A tryptophan on one of the target's helices was the landmark of this site, with greasy side chains around it and charged ones nearby. The target was a bacterial DUF5069 domain-containing protein, possibly just one domain of it, and the binder was a nanobody. Nothing was measured in a lab: structures and outcomes alike were computed.

Target sequence: MDLRTSRPRSPYATVGGIRFLPRTIDKMRAHLSGTAGDYVAHTGASRTIFRLFGISSGTFEEIVKANQTDEEILVALMGVKKLTPAEIDRFSNGLFMRVACWWLRNDCDPS

Starting nanobody: QVQLVESGGGLVQAGDSLRLSCAASGRTDSIGSMGWFRQAPGKERERVASILILFGTTDYADSVKGRFTISRDNAKRTLYLQMNTLKPEDTAVYYCAAGDFDRYPYWGQGTQVTVSS

Modelled complex:
């Protein structure tokens, strides 16, 4: 994905119920391809995903590099720290995520 | 259009303190985050510290925790980096950056910090 000429998935999108995770993956894929443009994959709101799983941004990068699909990435992440449905719900529907998603609502791929 | 201008860099001795400033001007009403990044010769640019404007949430690189403090004066639209207990490893060009939760499209020209032992 080339984020110099397109936008990442909606901040509202989910993988495994985890909001923002598809967007975070898009930014990291673009970073790995050298096509992230102004988007940051290792800092900013992406750090909320890293904190959720208790990993570094470098560990997340390696997981994205080693896996081809969002579902494979989620499996790898859950292998590091298994999240309960309650933890996923608190993260995805919490105040920070609601505000971040609203702020970014128009900066996304319309599909 | 946002313009960022850094100041406060210089040559100091190990153990000294410096305070960097970043003045923001232009259309700053859409800025959701600001941060300090640095780049030493031959190395990749790295995040030093960042602040989410709406929440006041700060974040620091492990190498600077406890020594550096990021802060912002909303009235003056100025971002600060207080750098205490400076080490030779802190030698770099320091950049102010601004953007939203996901992007830093706006960057200053940088200010040199040199820490001699």
């Amino acid at each position: 994905m080339d984020l110099r000429t397109s936008r990442p998935r909606s901040p509202y999108a989910t993988v495994g119920g985890i909001r923002f995770l598809p967007r975070t993956i898009d930014k990291m894929r673009a970073h790995l391809s050298g096509t992230a443009g102004d988007y940051v994959a290792h800092t900013g709101a992406s750090r909320t995903i890293f904190r959720l799983f208790g990993i570094s941004s470098g560990t997340f990068e390696e997981i994205v590099k080693a896996n081809q699909t969002d579902e494979e990435i989620l499996v790898a992440l859950m292998g590091v720290k298994k999240l309960t449905p309650a933890e996923i719900d608190r993260f995805s529907n919490g105040l920070f995520m609601r505000v971040a998603c609203w702020w970014l609502r128009n900066d996304c791929d319309p599909s | 259009q946002v313009q960022l201008v850094e100041s406060g860099g210089g040559l100091v001795q190990a153990g000294d303190s410096l305070r960097l400033s970043c003045a923001a001007s232009g259309r700053t009403d859409s800025i959701g985050s600001m941060g300090w990044f640095r780049q030493a010769p031959g190395k990749e640019r790295e995040r030093v510290a960042s602040i989410l404007i709406l929440f006041g949430t700060t974040d620091y690189a492990d190498s600077v925790k406890g020594r550096f403090t990021i802060s912002r004066d909303n009235a003056k639209r100025t971002l600060y980096l207080q750098m205490n207990t400076l080490k030779p490893e802190d030698t770099a060009v320091y950049y102010c950056a601004a953007g939203d939760f996901d992007r830093y499209p706006y960057w200053g020209q940088g200010t040199q910090v040199t820490v001699s032992s």

Numbering ran sequentially along each chain, with no antibody scheme. All edits were to the binder, and each mutant was built on and compared with the best design so far, which I call the template.

At the start, the binder's CDR3 put Phe101 against the target's Trp103, Phe96 and Ala100, and Asp102 against the target's Arg23 and Lys27. CDR2 lay along the target's Phe96, Val99 and Arg47.

The first mutant, D100I with F101R, showed a large decline in predicted affinity from the template. It had no reliable pose. Phe101 had packed among hydrophobic target residues while its backbone hydrogen-bonded to target Ala45, and a charged arginine was probably a poor guest there. Removing Asp100 from beside the target's like-charged Asp107 looked helpful on paper, but could not be judged separately.

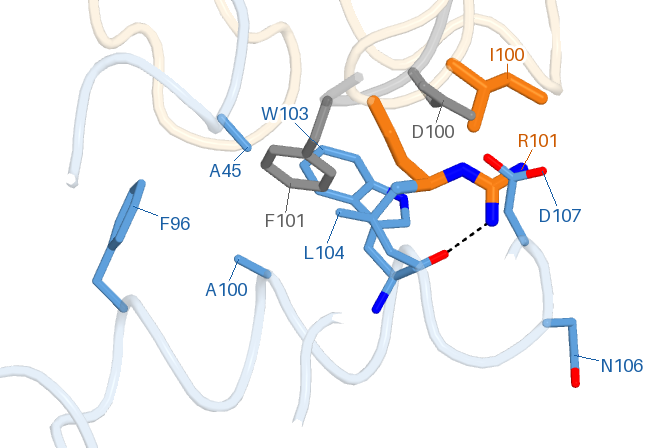
F101R and D100I near target Phe96, Trp103 and Asp107, with old side chains gray, new ones orange and target residues blue. The close-ups each come from a single predicted structure, whose polar contacts are dashed; the text counts only contacts that most of the models share.

With D59Q and F101V in place, the binder was predicted to bind worse, and could not be placed with confidence. Glutamine lacked the charge for Asp59's salt bridge from CDR2 to target Arg47. Valine kept position 101 hydrophobic but was perhaps too short to span target Phe96 and Trp103.

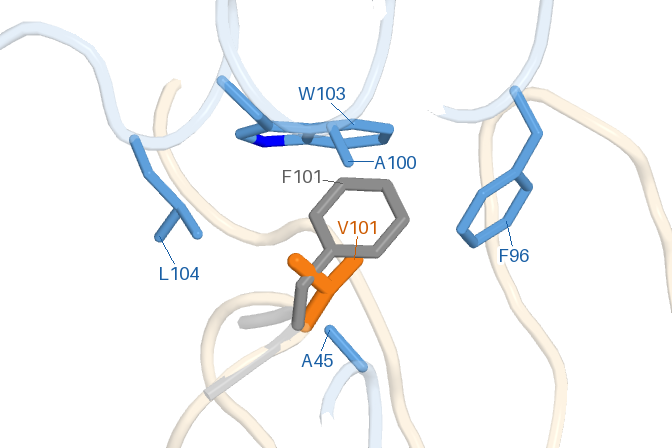
F101V beside target Ala45, Phe96 and Trp103.

With L52K, L54A, D100E and F101Y, the modelled complex seemed far more loosely bound. No trustworthy pose emerged. In CDR2, Leu52 had rested on target Phe96 and Leu54 had grazed target Val99. Putting a charge on that greasy surface was a reasonable suspect, though four edits together left the blame open.

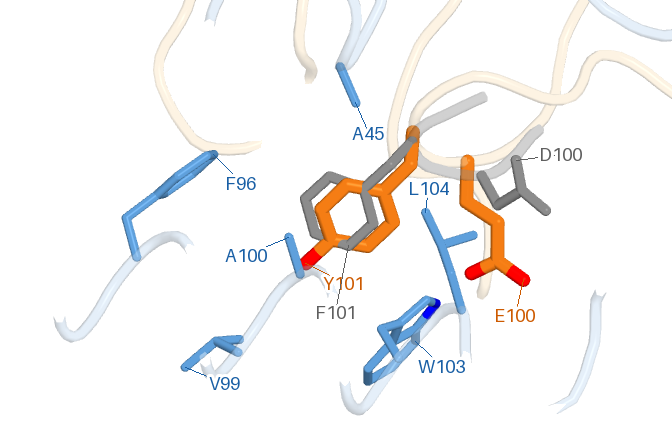
F101Y and D100E near target Phe96, Trp103 and Leu104.

D102R with Y104K brought a steep drop in predicted affinity and an unresolved pose. Asp102 had formed salt bridges with target Arg23 and Lys27, so reversing its charge likely turned attraction into repulsion. Lysine also replaced Tyr104, whose side chain had leaned on target Val40 while its backbone bonded to target Asp38.

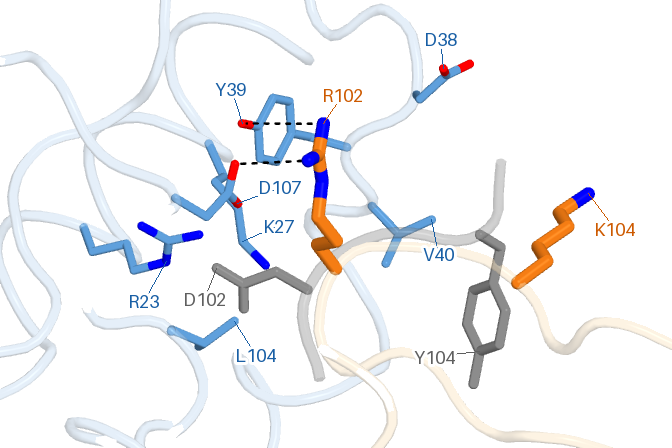
D102R and Y104K near target Arg23, Lys27, Asp38 and Val40.

Carrying F55G, D59T, D102N and Y104H, the binder was expected to bind much worse, and its placement was uncertain. This mutant removed the CDR2 ring that had covered target Phe96 and Val99, neutralized both salt-bridging aspartates and shrank the ring on target Val40. Any of those losses could have mattered.

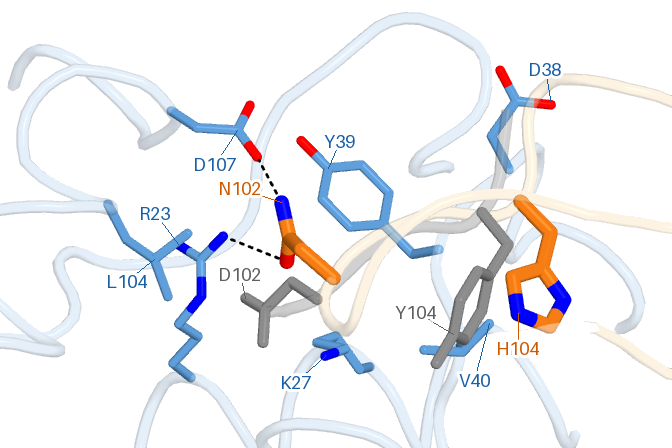
D102N and Y104H near target Arg23, Lys27 and Val40.

With G32L, F55Y, F101Y and Y104H, the computed complex seemed looser. There was no dependable structure to inspect. Gly32 in CDR1 had only brushed target Trp103, and leucine may have been too bulky for that gap. The other edits made three contacting rings more polar, with no way to separate their effects.

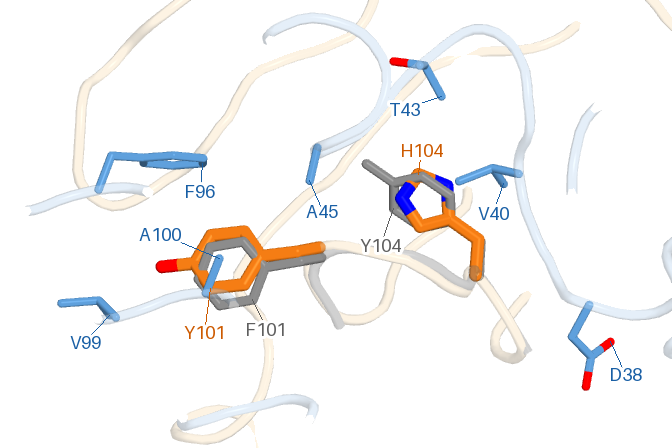
F101Y and Y104H near target Val40, Ala45 and Phe96.

F55L with D100Y lowered predicted affinity sharply, leaving no credible pose. Leucine lacked the flat face Phe55 had offered target Phe96 and Val99, and tyrosine added considerable bulk to CDR3. Whatever was gained by removing the negative charge near target Asp107 was evidently not enough.

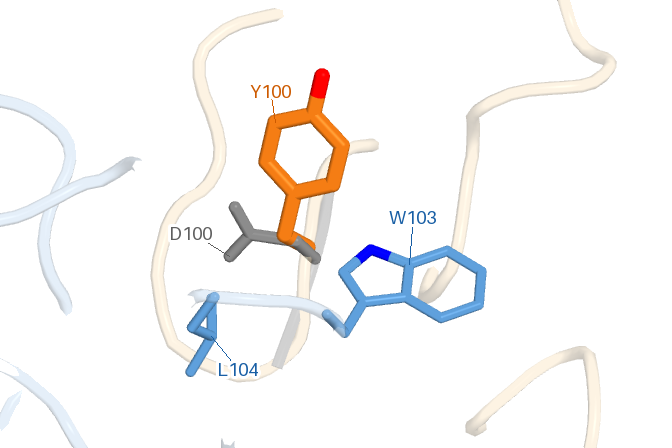
D100Y beside target Trp103 and Leu104.

With G32A and T57L in place, the binder was predicted to bind better, and this became the template. Ala32 packed against target Trp103, which glycine had hardly reached, and the binder's Phe101 picked up target Leu104. A methyl group plausibly filled a small gap. Position 57 in CDR2 had no consistent target contact before or after, so the contacts pointed to alanine without proving it responsible.

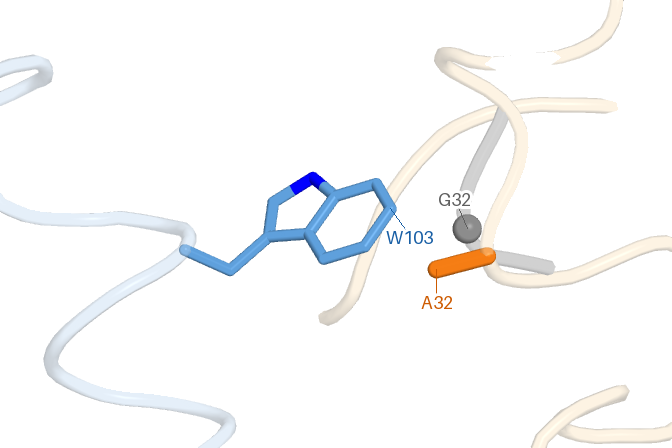
G32A beside target Trp103.

With A32V and D102E, the modelled complex seemed much less tightly bound. Its geometry was left in doubt. Glutamate kept the charge but added a carbon, perhaps overshooting the spot where Asp102 met target Arg23 and Lys27 and made a backbone bond to target Val40. Branched valine may also have crowded target Trp103.

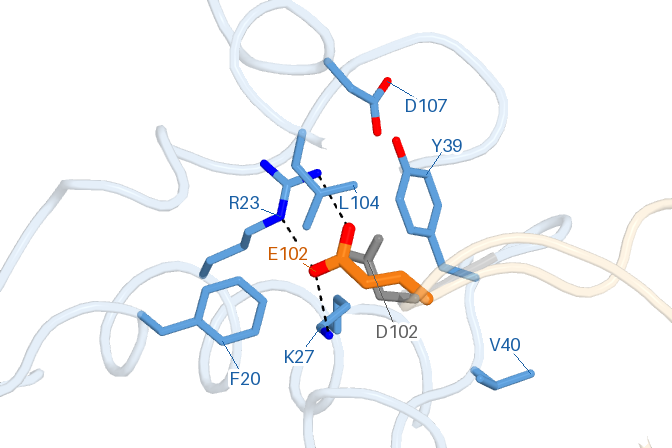
D102E near target Arg23, Lys27, Tyr39 and Val40.

I31L, L52I, L54R and F101Y together improved predicted affinity, and all four were carried forward. Ile52 kept target Phe96 and added target Arg47. Arg54 settled against target Val99, presumably using the hydrocarbon part of its side chain, and the binder's Phe55 gained target Leu95. Leu31 in CDR1 still only skimmed target Trp103, while Tyr101 preserved the phenylalanine's contacts. Tyrosine was therefore acceptable here despite appearing in two earlier losers, and broader CDR2 packing was the likeliest source of the gain.

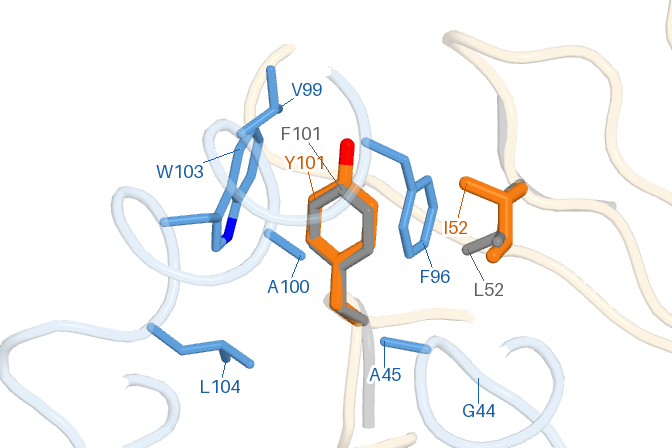
F101Y and L52I near target Ala45, Phe96 and Trp103.

With T58V and R103L, the binder was expected to bind far worse. In the template, Arg103 in CDR3 had lain on target Asp38 and Tyr39 and formed a salt bridge with target Asp107. Leucine kept the packing but lost the bridge. In CDR2, Val58 lost Thr58's backbone hydrogen bond to target Arg47. Hydrophobic contact apparently could not stand in for these polar links.

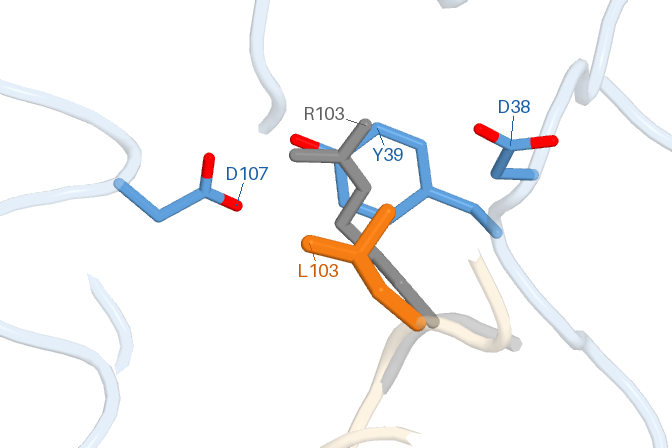
R103L beside target Asp38, Tyr39 and Asp107.

With D102N and P105V, the computed complex seemed far looser, with no settled pose. Asparagine resembled aspartate in shape but could not form salt bridges with target Arg23 and Lys27, which suggested that the charge mattered. Pro105 in CDR3 had made only glancing contact with target Asp38, though replacing it could have altered the loop.

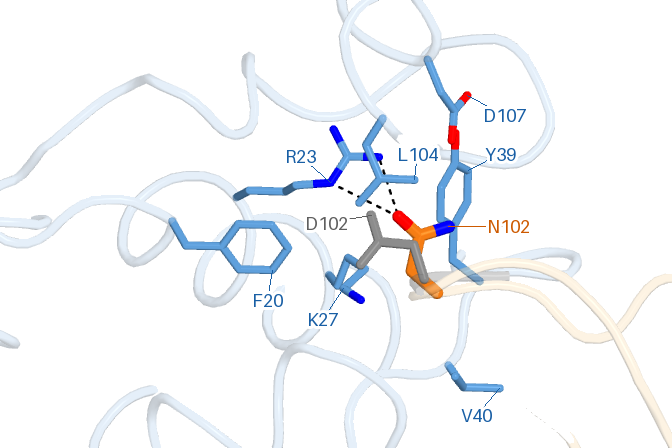
D102N near target Arg23, Lys27 and Val40.

L57K with T58M gave a decline in predicted affinity. By now the template's Leu57 rested on target Phe96. Lysine kept that contact but brought a positive charge close to target Arg51, a likely penalty. Met58 only grazed target Arg47 and Arg51, and the backbone hydrogen bond to the former disappeared.

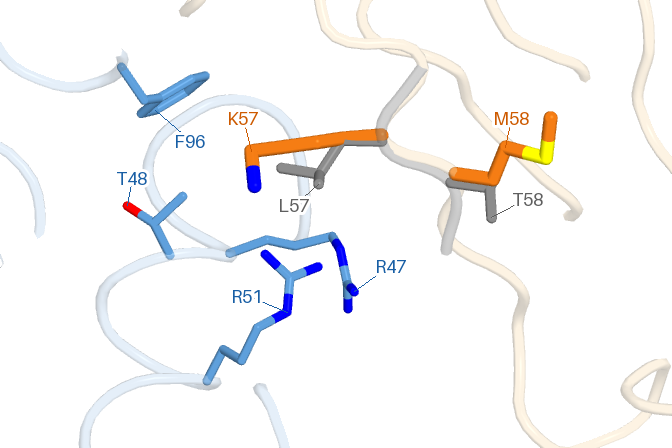
L57K and T58M near target Arg47, Arg51 and Phe96.

With I52V and L57M in place, the binder was predicted to bind worse. Valine, one carbon shorter, lost target Arg47 and scarcely reached target Phe96, although Met57 still packed there. Two hydrogen bonds also vanished, from binder Thr58 to target Arg47 and from binder Asp59 to target Thr43. Ile52 may have been helping to seat the whole CDR2 stretch.

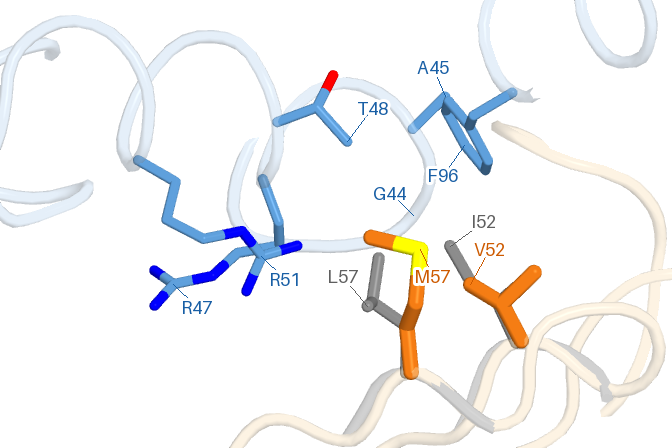
L57M and I52V near target Ala45, Arg47 and Phe96.

With D59N and D100N, the modelled complex seemed much more weakly held, and no firm pose was found. Both edits kept the shape and removed the charge. Asp59 stood to lose its salt bridge with target Arg47. Asp100 had simply packed on target Leu104, so its contacts did not reveal any need for an acid.

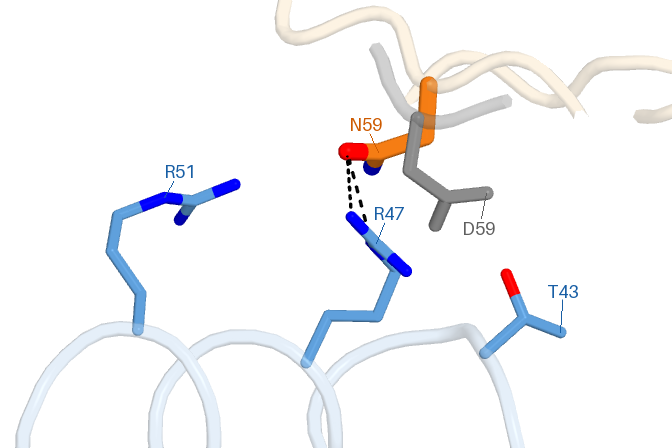
D59N beside target Thr43, Arg47 and Arg51.

S50K, I52E, L57W and P105H produced a large fall in predicted affinity, without a convincing pose. A long lysine replaced the small CDR2 serine that had hydrogen-bonded to target Thr43. Glutamate and bulky tryptophan replaced two aliphatic side chains on target Phe96, and histidine came in near target Asp38. Crowding and buried charge were both plausible causes.

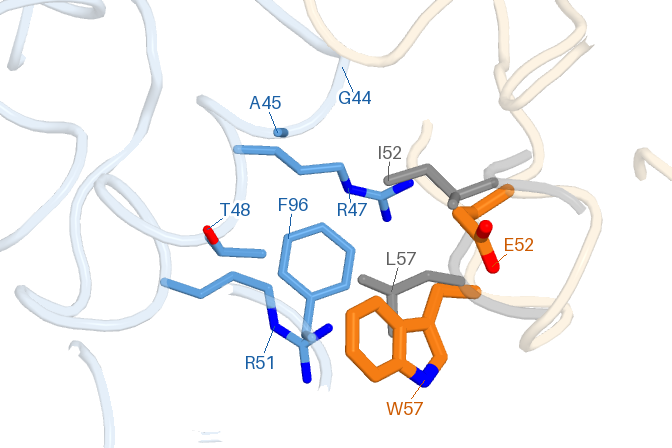
L57W and I52E overlaid on the template's pose, near target Arg47, Arg51 and Phe96.

With R103K and P105L, the binder was expected to bind better, making this the new template. Lys103 retained the salt bridge with target Asp107 and the packing on target Asp38 and Tyr39, although it sat near the like-charged target Arg23. Leu105 made real contact with target Asp38, where proline had only come close. Added packing with the charge preserved seemed the best explanation.

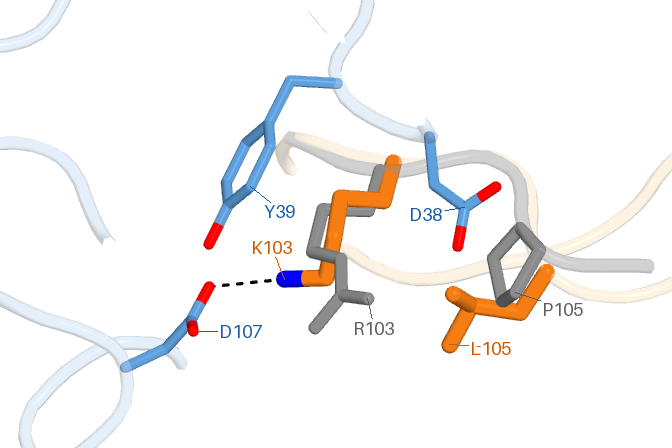
R103K and P105L beside target Asp38, Tyr39 and Asp107.

With L31F and D59T, the computed complex seemed more loosely bound. Thr59 still hydrogen-bonded to target Thr43 and packed on target Arg47, but the salt bridge was gone, again hinting that this position needed its charge. Phe31 got no more from target Trp103 than leucine had, and the binder's Leu105 lost its packing on target Asp38.

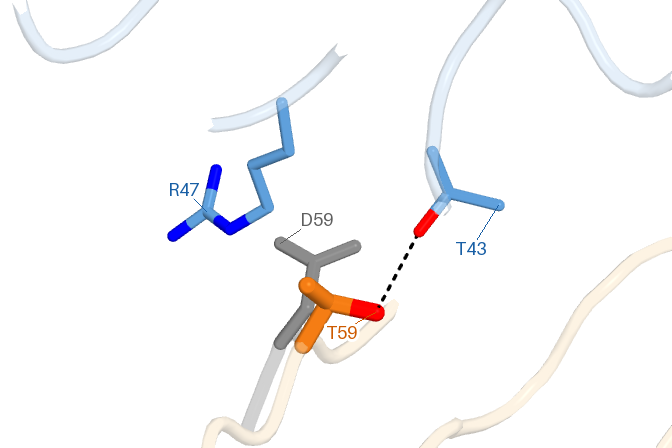
D59T beside target Thr43 and Arg47.

A32L with K103F cut predicted affinity heavily and left the pose undetermined. Phenylalanine could not replace Lys103's salt bridge with target Asp107, and leucine was probably too large for the space Ala32 filled against target Trp103.

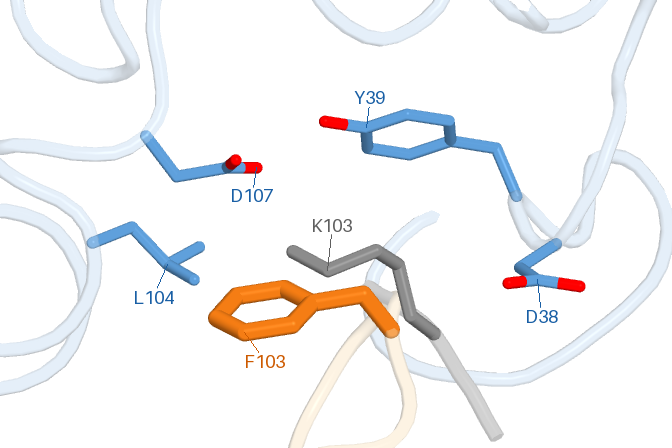
K103F near target Asp38, Tyr39 and Asp107.

The best design overall carried I31L, G32A, L52I, L54R, T57L, F101Y, R103K and P105L. It had a confidently modelled interface and was predicted to bind far better than the starting nanobody.

Final sequence: QVQLVESGGGLVQAGDSLRLSCAASGRTDSLASMGWFRQAPGKERERVASIIIRFGLTDYADSVKGRFTISRDNAKRTLYLQMNTLKPEDTAVYYCAAGDYDKYLYWGQGTQVTVSS

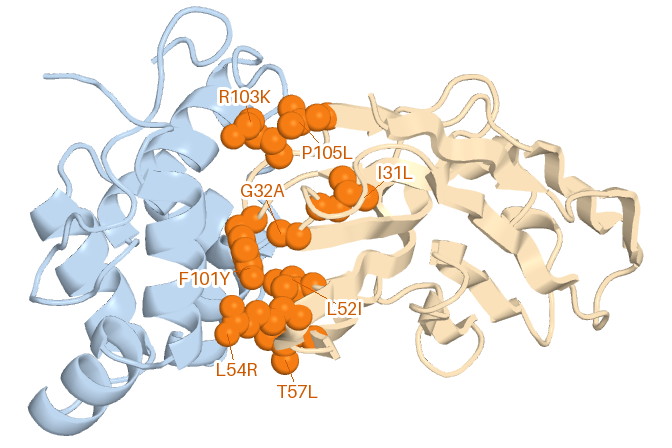
The whole final complex, with the target pale blue, the binder pale orange and side chains that differ from the start as orange spheres.

Since every mutant combined edits, the preferences at individual positions remained inferences. On the target's hydrophobic patch, the predictions favored phenylalanine or tyrosine at binder position 101, reaching target Phe96, Trp103 and Leu104, with a small alanine at binder position 32. They favored covering the rest of the patch with the binder's Ile52, Phe55 and Leu57, plus the long side chain of Arg54.

Around that patch they favored matched charges: binder Asp102 for target Arg23 and Lys27, binder Asp59 for target Arg47, and lysine or arginine at binder position 103 for target Asp107. The binder's Tyr104 and Leu105 added packing on the target loop holding Asp38 and Val40. Its Ser50, Thr58 and Asp100 were best left alone, the last for reasons the contacts never explained.

The predictions argued against neutralizing any of the three salt-bridging positions, lengthening the acid at binder position 102, going beyond alanine at 32, shrinking the rings at 55 and 101, or putting charge against the target's Phe96.